# Editing a minibinder against Leptospira hemagglutinin

The target is a hemagglutinin from Leptospira, possibly a single domain of it. Its site combines an exposed strand with neighbouring loops rich in phenylalanine, and a 94-residue minibinder initially meets it through helices 3 and 4. Every structure and binding effect described here is computed, not measured.

Target sequence: MKDDSNSTDKLLKEFVNGVATPSSSGSSDGNNSFYTVGGTISGMDGGKTITLANNLFEVSVFVFNGPFSFPFSYENHVTYAVSVTSQPVGQTCSLANQNGSIQGANVTSVIVLCN

Starting binder: DLSIEEVAKELAKFFPYLSEEEIKKFLKRFSKSKDNKYVSKAEFIKFFAELHKAELEKILEEGEDLKEANIMIKKLNKRFSKAFNSVLRLFASQ

Backbone model:
């Protein structure tokens, strides 16, 4: 039996098409600062992991409660949308403030609450 | 836009296990310039997120110990953050 249900390559292709929208920067002379997207994880049991994505393409895995941040920095006004792509085993984590745009500072307002 | 050669050269400083040639080959897939010689900032970001995801998936597939996987992910994220900032500075210097 073939197990071709791995959609990672398909998701990557769909994401590339979506991100290739005309929001590409045509201006190279901006003095923009760069800002990260993150927040706080609460309630995850020890020894468990959560996988989060920003805009479905920037994916990272977190192992501890407390402050978290995605590694990439973005210019002011860039939109973000955080989602849970893999829940900790036996828990369900919900999000608050997961969508928005960068407003001149690192985003630290995303809330990940695990139960 | 930056030339793919400039970007690949800069990235090679942070990824000793990838050759400049390999980096250029992957970057060209994201370039929409006429000769695939240049990449926009948006194209670079998409490329780099894809590379990060591929490396992350390798760690998760090969890791059997959660503590080891976490250490490797932290190292991966730190490397990617430094490299990302370095290339963004090149774009900003235009």
């Amino acid at each position: 039996m073939k197990d071709d249900s791995n959609s990672t390559d398909k998701l990557l292709k769909e994401f590339v098409n979506g991100v290739a929208t005309p929001s590409s920067s045509g201006s190279s002379d901006g003095n923009n600062s760069f800002y990260t997207v993150g927040g706080t994880i609460s309630g995850m049991d020890g020894g468990k992991t959560i996988t989060l994505a920003n805009n479905l393409f920037e994916v990272s895995v977190f192992v501890f409660n407390g402050p978290f941040s995605f590694p990439f920095s973005y210019e002011n006004h860039v939109t973000y949308a955080v989602s849970v792509t893999s829940q900790p085993v036996g828990q369900t984590c919900s999000l608050a403030n997961q969508n928005g745009s960068i407003q001149g500072a690192n985003v630290t307002s995303v809330i990940v609450l695990c139960n | 836009d930056l030339s793919i050669e400039e970007v690949a050269k800069e990235l090679a400083k942070f990824f000793p296990y990838l050759s400049e040639e390999e980096i250029k080959k992957f970057l060209k897939r994201f370039s929409k310039s006429k000769d695939n010689k240049y990449v926009s900032k948006a194209e670079f970001i998409k490329f780099f997120a894809e590379l990060h995801k591929a490396e992350l998936e390798k760690i998760l597939e090969e890791g059997e110990d959660l503590k080891e996987a976490n250490i490797m992910i932290k190292k991966l994220n730190k490397r990617f953050s430094k490299a990302f900032n370095s290339v963004l500075r090149l774009f900003a210097s235009q």

Each round edits the incumbent, the best binder so far, and is compared with it.

## The binder's helix 4 and its neighbours

Round 1 makes p.Lys53Ser in helix 3 and p.Lys74Val in helix 4. Neither lysine keeps in contact with the target. Against the incumbent, the variant loses on predicted affinity and is dropped. It finds no reliable pose, which the original contacts do not explain.

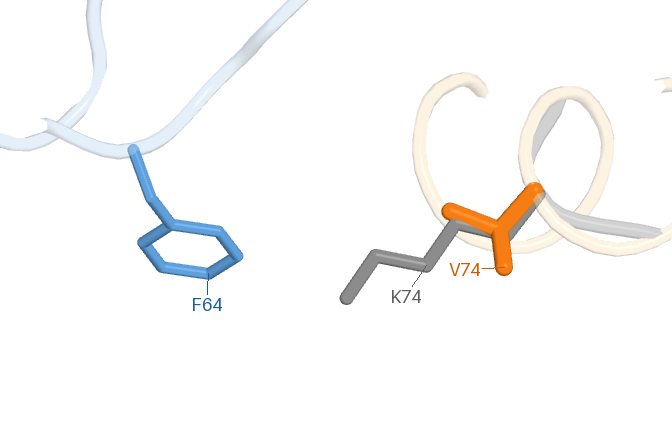
The p.Lys74Val edit, overlaid on the earlier pose near target Phe64, with the old side chain gray, the new one orange and target residues blue. In every panel, a dashed line is a polar contact in that particular model; only those that persist from model to model count as bonds in the text.

Round 2 pairs p.Lys32Glu, in a loop grazing target Ala20, with p.Leu88Asn, where the helix 4 leucine rests on target Phe34. The computed call is much worse, and both are discarded. The docking becomes uncertain. Reversed charge or reduced cover for that ring could be responsible.

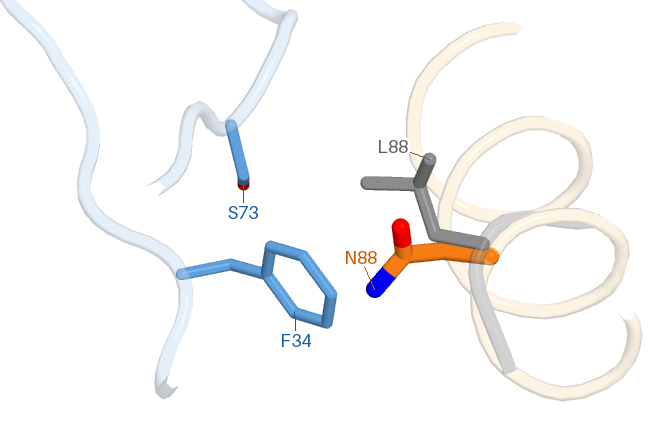
The p.Leu88Asn edit, overlaid on the earlier pose by target Phe34 and Ser73.

Round 3 tests p.Phe84His in helix 4, where the phenylalanine lies against target Phe72 and Ser73. Predicted affinity goes up, and the edit is kept. Histidine retains both contacts and hydrogen-bonds to the Ser73 backbone, probably benefiting from being both a flat ring and a polar partner. The pose shifts: binder Asn85 reaches target Phe34 and binder Leu88 reaches Ser73, while binder Ala49 and Phe80 leave target Phe57 and Phe72, respectively.

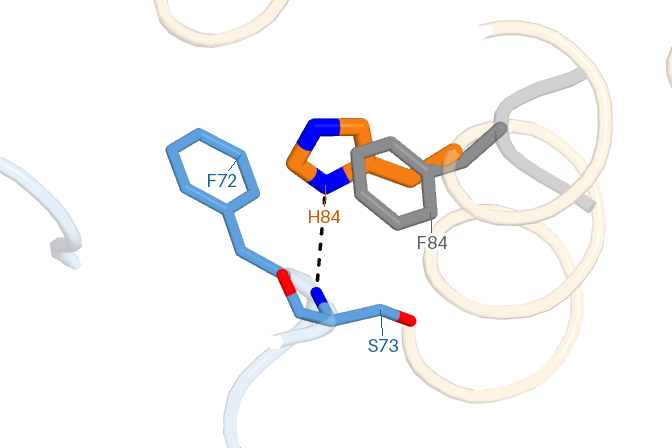
The p.Phe84His edit beside target Phe72 and Ser73.

Round 4 combines p.Ile45Asn in helix 3 with p.Leu88Gln. The isoleucine touches target Phe57, and the leucine target Phe34 and Ser73. Modelled affinity after these edits is improved, so both carry forward. Asn45 only skims the target, while Gln88 stays on Phe34 and hydrogen-bonds to the Ser73 backbone, a reach that shorter asparagine may lack. The binder resettles, restoring the Ala49 and Phe80 contacts and a salt bridge from its Lys41 to target Glu75, but losing the Asn85 contact. Neither edit can take sole credit.

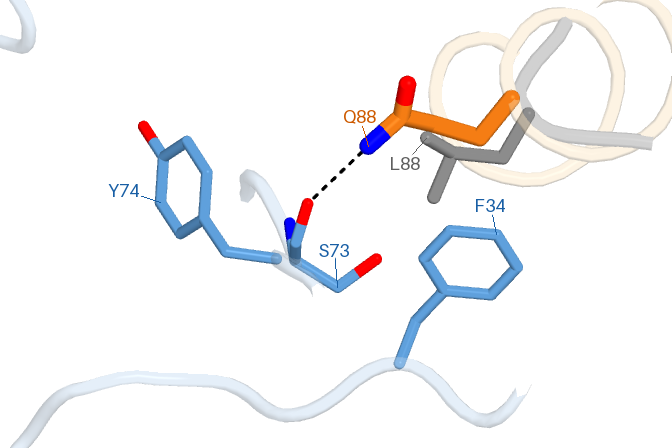
The p.Leu88Gln edit near target Phe34, Ser73 and Tyr74, with the old binder overlaid on the new pose.

## Around the target's Phe34, Pro71 and Phe72

Round 5 makes p.Phe80Leu in helix 4, replacing a ring that leans on target Phe72. The variant is expected to bind much worse and is rejected. In a shifted pose, leucine merely brushes target Pro71. A broad aromatic side chain probably fills this space better, or better supports the binder's own helices.

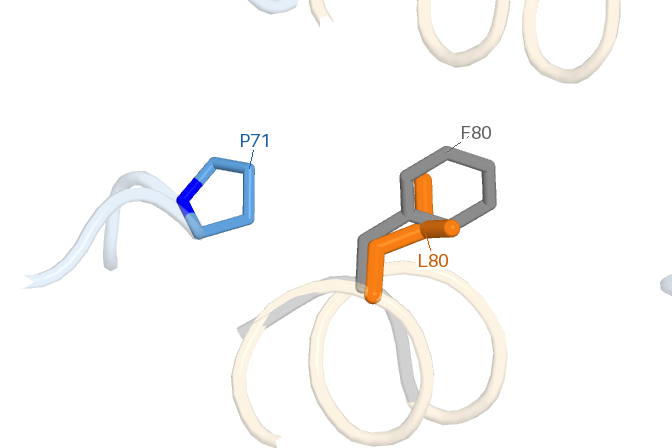
The p.Phe80Leu edit near target Pro71, with the old binder overlaid on the new pose.

Round 6 tries p.Asn85Leu in helix 4, where asparagine grazes target Phe34 and Ser73. The predicted affinity flag reads up, and this becomes the incumbent. The pose adjusts and leucine settles onto Phe34, likely because a nonpolar side chain covers an aromatic ring more favorably than an amide does.

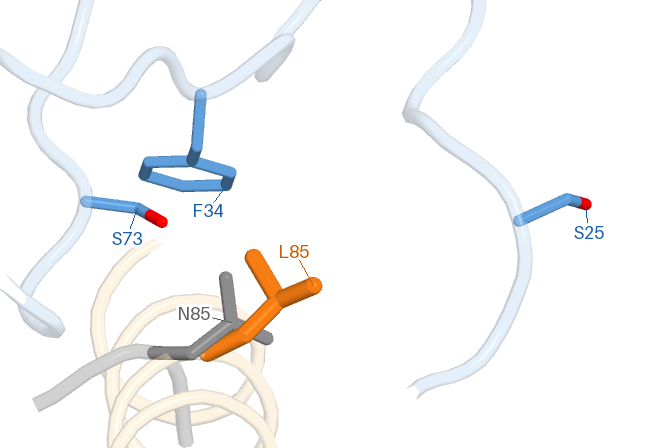
The p.Asn85Leu edit among target Ser25, Phe34 and Ser73.

Round 7 joins p.Ala49Ile in helix 3 to p.Lys82His in helix 4. The alanine sits against target Phe57 and Phe72, and the lysine has no lasting partner. Against the incumbent, the variant loses heavily on predicted affinity and is dropped. Ile49 touches the same rings and His82 skims target Phe15, but the binder moves and its Asn45 leaves Phe57. Crowding by the branched isoleucine is plausible, though not tested alone.

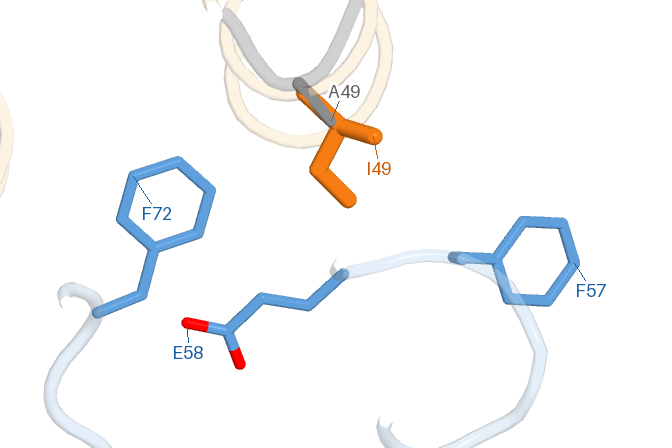
The p.Ala49Ile edit by target Phe57, Glu58 and Phe72, with the old binder overlaid on the new pose.

Round 8 makes p.Lys67Tyr and p.Phe80Tyr, both in helix 4. The lysine grazes target Phe64, and the phenylalanine now only brushes target Pro71 and Phe72. The computed call is better, and both stay. With a shift in pose, Tyr67 lies against Phe64, while Tyr80 touches Phe72 lightly. The new pairing of rings may explain the gain, but the edits are not separated.

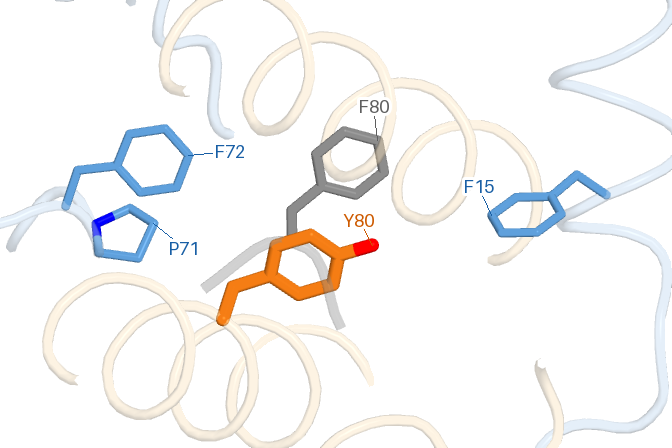
The p.Phe80Tyr edit near target Phe15, Pro71 and Phe72.

Round 9 tests p.Ser81Ala in helix 4. The serine rests on target Pro71 and hydrogen-bonds to its backbone. Predicted affinity stays about the same, so serine remains. Alanine keeps the packing without the bond, and the pose shifts to bring binder Tyr80 onto target Phe72. The bond seems dispensable, or its loss is offset.

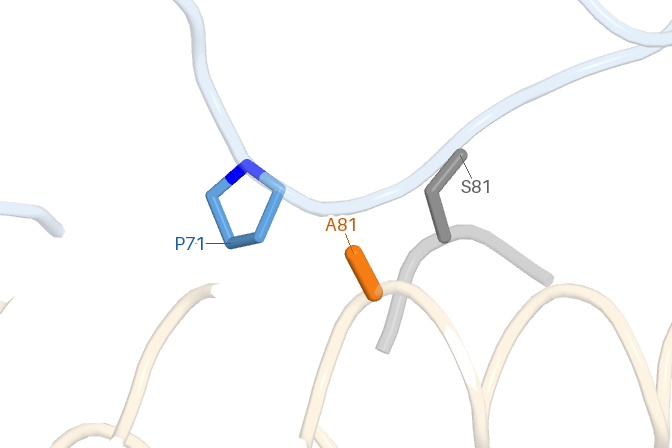
The p.Ser81Ala edit beside target Pro71.

## The target's helical stretch and adjoining surfaces

Round 10 makes p.Glu22Lys in helix 2, where glutamate just reaches target Phe15. Modelled affinity after the edit is essentially unchanged, and the incumbent stands. Lysine finds no regular partner, suggesting that charge matters little at this peripheral position.

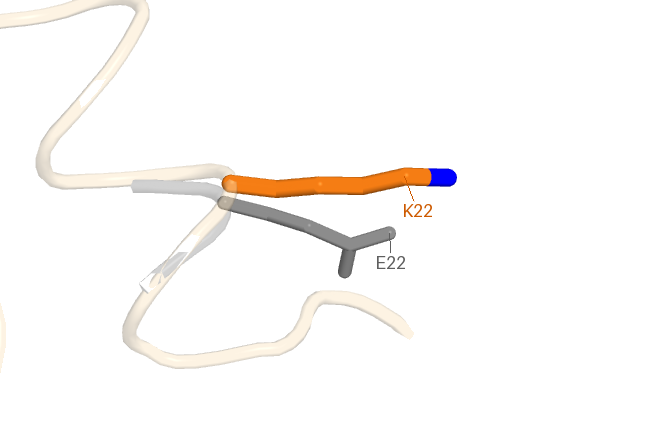
The p.Glu22Lys edit, with the old binder overlaid on the new pose and no target residue close enough to draw.

Round 11 tries p.Lys82Leu, replacing a lysine that now skims target Ser24, Ser25 and Gly26. The variant is expected to bind about equally well and is not kept. Leucine meets target Val16, and binder Tyr80 closes on target Phe72. The added packing may be too exposed to count for much.

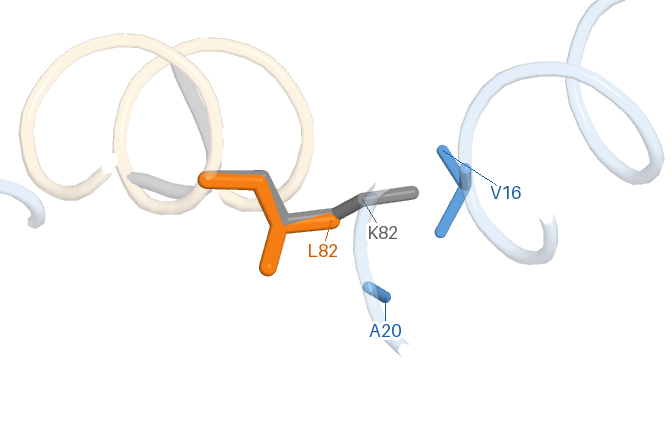
The p.Lys82Leu edit near target Val16 and Ala20, with the old binder overlaid on the new pose.

Round 12 pairs p.Leu51Val and p.His52Ser in helix 3. The leucine touches target Phe15, while the histidine lies on target Ser60 and hydrogen-bonds to the target's Val59 backbone. The predicted affinity flag points sharply down, and both are discarded. The pose shifts, with Val51 still on Phe15 but Ser52 out of contact. Serine is probably too short to reach the strand, although the smaller valine may also contribute.

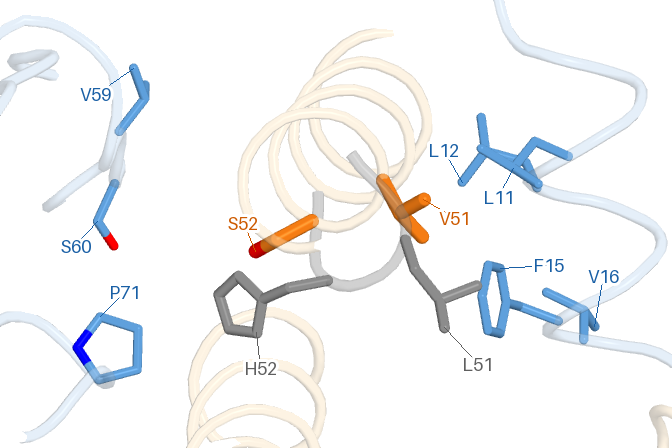
The p.Leu51Val and p.His52Ser edits among target residues including Phe15, Val59 and Ser60.

Round 13 combines p.His84Met with p.Gln88Trp. Both old residues hydrogen-bond to the backbone of target Ser73, with the histidine also on target Phe72 and the glutamine on target Phe34. Against the incumbent, the variant loses by a wide margin on predicted affinity and is rejected. It docks differently, putting both new residues on target Phe57 and Trp88 on target Leu12 too. The lost bonds likely helped fix the binder's position.

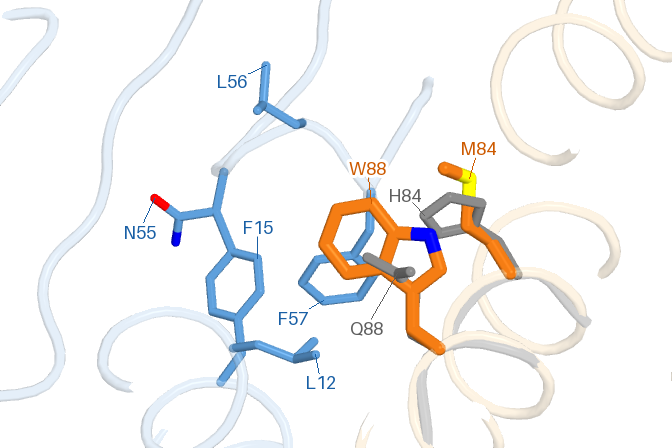
The p.His84Met and p.Gln88Trp edits near target Leu12, Phe15 and Phe57, with the old binder overlaid on the new pose.

Round 14 makes p.Arg29Glu in helix 2, where arginine touches and hydrogen-bonds to target Thr8. The computed call is no real difference, so arginine stays. Glutamate keeps both interactions, presumably because a threonine hydroxyl can either donate or accept a hydrogen bond.

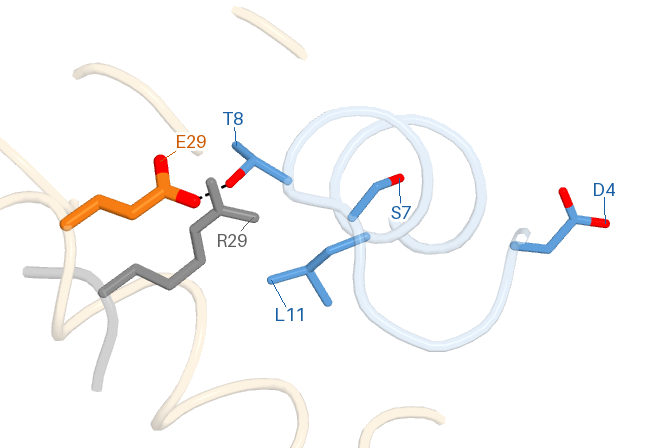
The p.Arg29Glu edit near target Asp4, Ser7, Thr8 and Leu11.

## The target's loops and the interface rim

Round 15 tests p.Arg79Pro in helix 4. The arginine hydrogen-bonds to the backbone of target Thr21 and rests on target Ser23. Predicted affinity goes down, and the edit is dropped. Proline touches target Pro22 instead. Elsewhere, binder His52 and Asn77 lose their bonds to target Val59 and Ser60, and binder Ala49 leaves target Phe72. Proline lacks a backbone NH, so it may distort the helix and spread the damage.

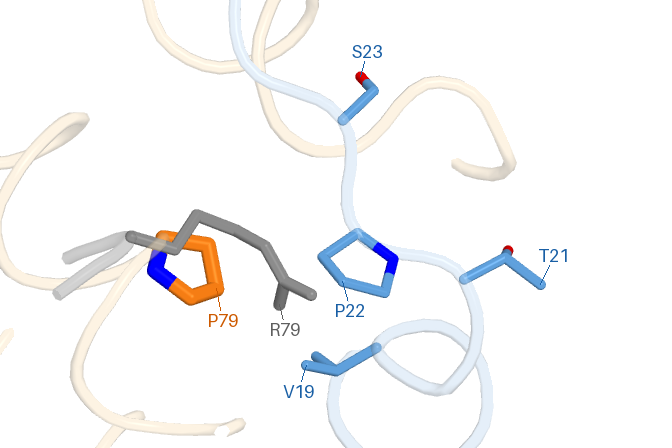
The p.Arg79Pro edit by target Val19, Thr21, Pro22 and Ser23.

Round 16 pairs p.Lys41Glu in helix 3 with p.Lys78Leu in helix 4. Lys41 forms the salt bridge to target Glu75, while Lys78 has no persistent contact. Modelled affinity after the edits is reduced, and neither is kept. Neither new residue engages the target. Losing the charge pair is the likelier cause, though it is not isolated.

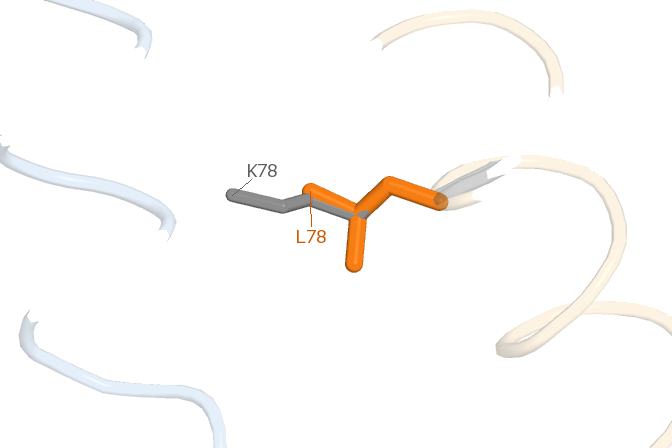
The p.Lys78Leu edit, with the old binder overlaid on the new pose and no target residue close enough to draw.

Round 17 tries p.Lys82Asn, replacing the lysine that skims target Ser24 through Gly26. The variant is expected to bind about as well, and the incumbent holds. The pose shifts and asparagine brushes target Val19 and Ser23, apparently trading one glancing contact for another.

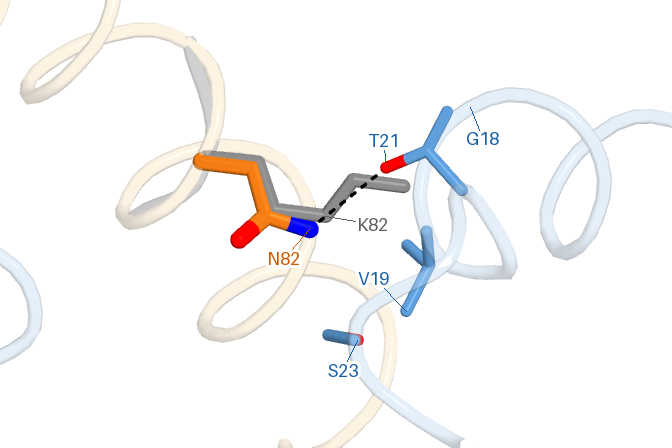
The p.Lys82Asn edit near target Val19, Thr21 and Ser23, with the old binder overlaid on the new pose.

Round 18 makes p.Leu18Glu, in a loop resting on target Phe15, and p.Ser81Met, at the serine bonded to target Pro71. The predicted affinity flag reads down, so both are dropped. Both positions keep their packing, but Glu18 sits near the like-charged target Glu14 and Met81 loses the hydrogen bond. Since alanine tolerates that loss, repulsion or methionine's bulk seems more likely responsible.

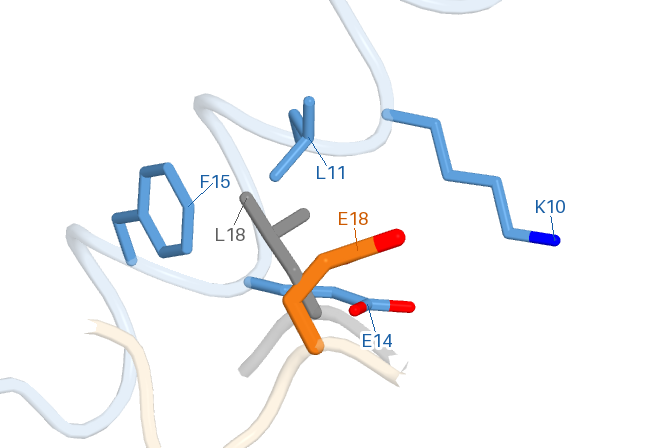
The p.Leu18Glu edit near target Lys10, Leu11, Glu14 and Phe15, with the old binder overlaid on the new pose.

Round 19 tests p.Lys82Phe, again at the lysine grazing target Ser24 through Gly26. Against the incumbent, the variant ties on predicted affinity and is not adopted. The ring finds no stable partner, although binder Tyr80 gains contact with target Phe72. This serine-rich loop seems to offer little to pack against.

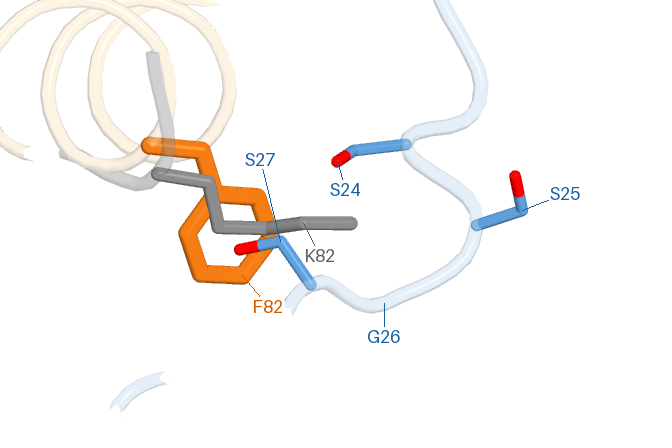
The p.Lys82Phe edit by target Ser24, Ser25, Gly26 and Ser27.

## The whole interface

The best design comes from round 8 and carries p.Ile45Asn, p.Lys67Tyr, p.Phe80Tyr, p.Phe84His, p.Asn85Leu and p.Leu88Gln. It is predicted to bind far better than the start, with a confidently modelled interface.

Final binder: DLSIEEVAKELAKFFPYLSEEEIKKFLKRFSKSKDNKYVSKAEFNKFFAELHKAELEKILEEGEDLYEANIMIKKLNKRYSKAHLSVQRLFASQ

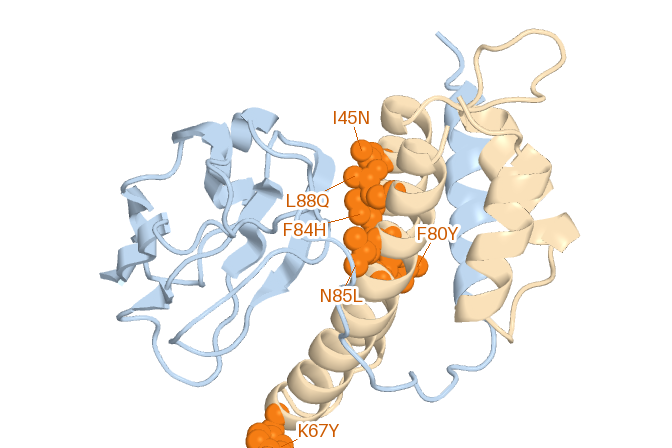
The final complex, with the target pale blue, the binder pale orange and side chains that differ from the start as orange spheres.

The predictions favor covering the target's phenylalanines while hydrogen-bonding to its exposed backbone. The clearest support is for binder His84 at target Phe72 and Ser73, nonpolar Leu85 on target Phe34, and an aromatic ring at binder position 80. Paired edits also point to long, polar side chains in binder Gln88 and His52, reaching the backbones of target Ser73 and Val59, and to binder Tyr67 on target Phe64. They likewise suggest keeping binder position 41 positive for target Glu75 and positions 49 and 81 small.

Binder positions 22, 29 and 82 tolerate the single edits tried, without predicted gain. The predictions disfavor proline at binder position 79 and, less certainly, negative charge near target Glu14 or Glu75 and the exchange of backbone-bonding residues for hydrophobic bulk.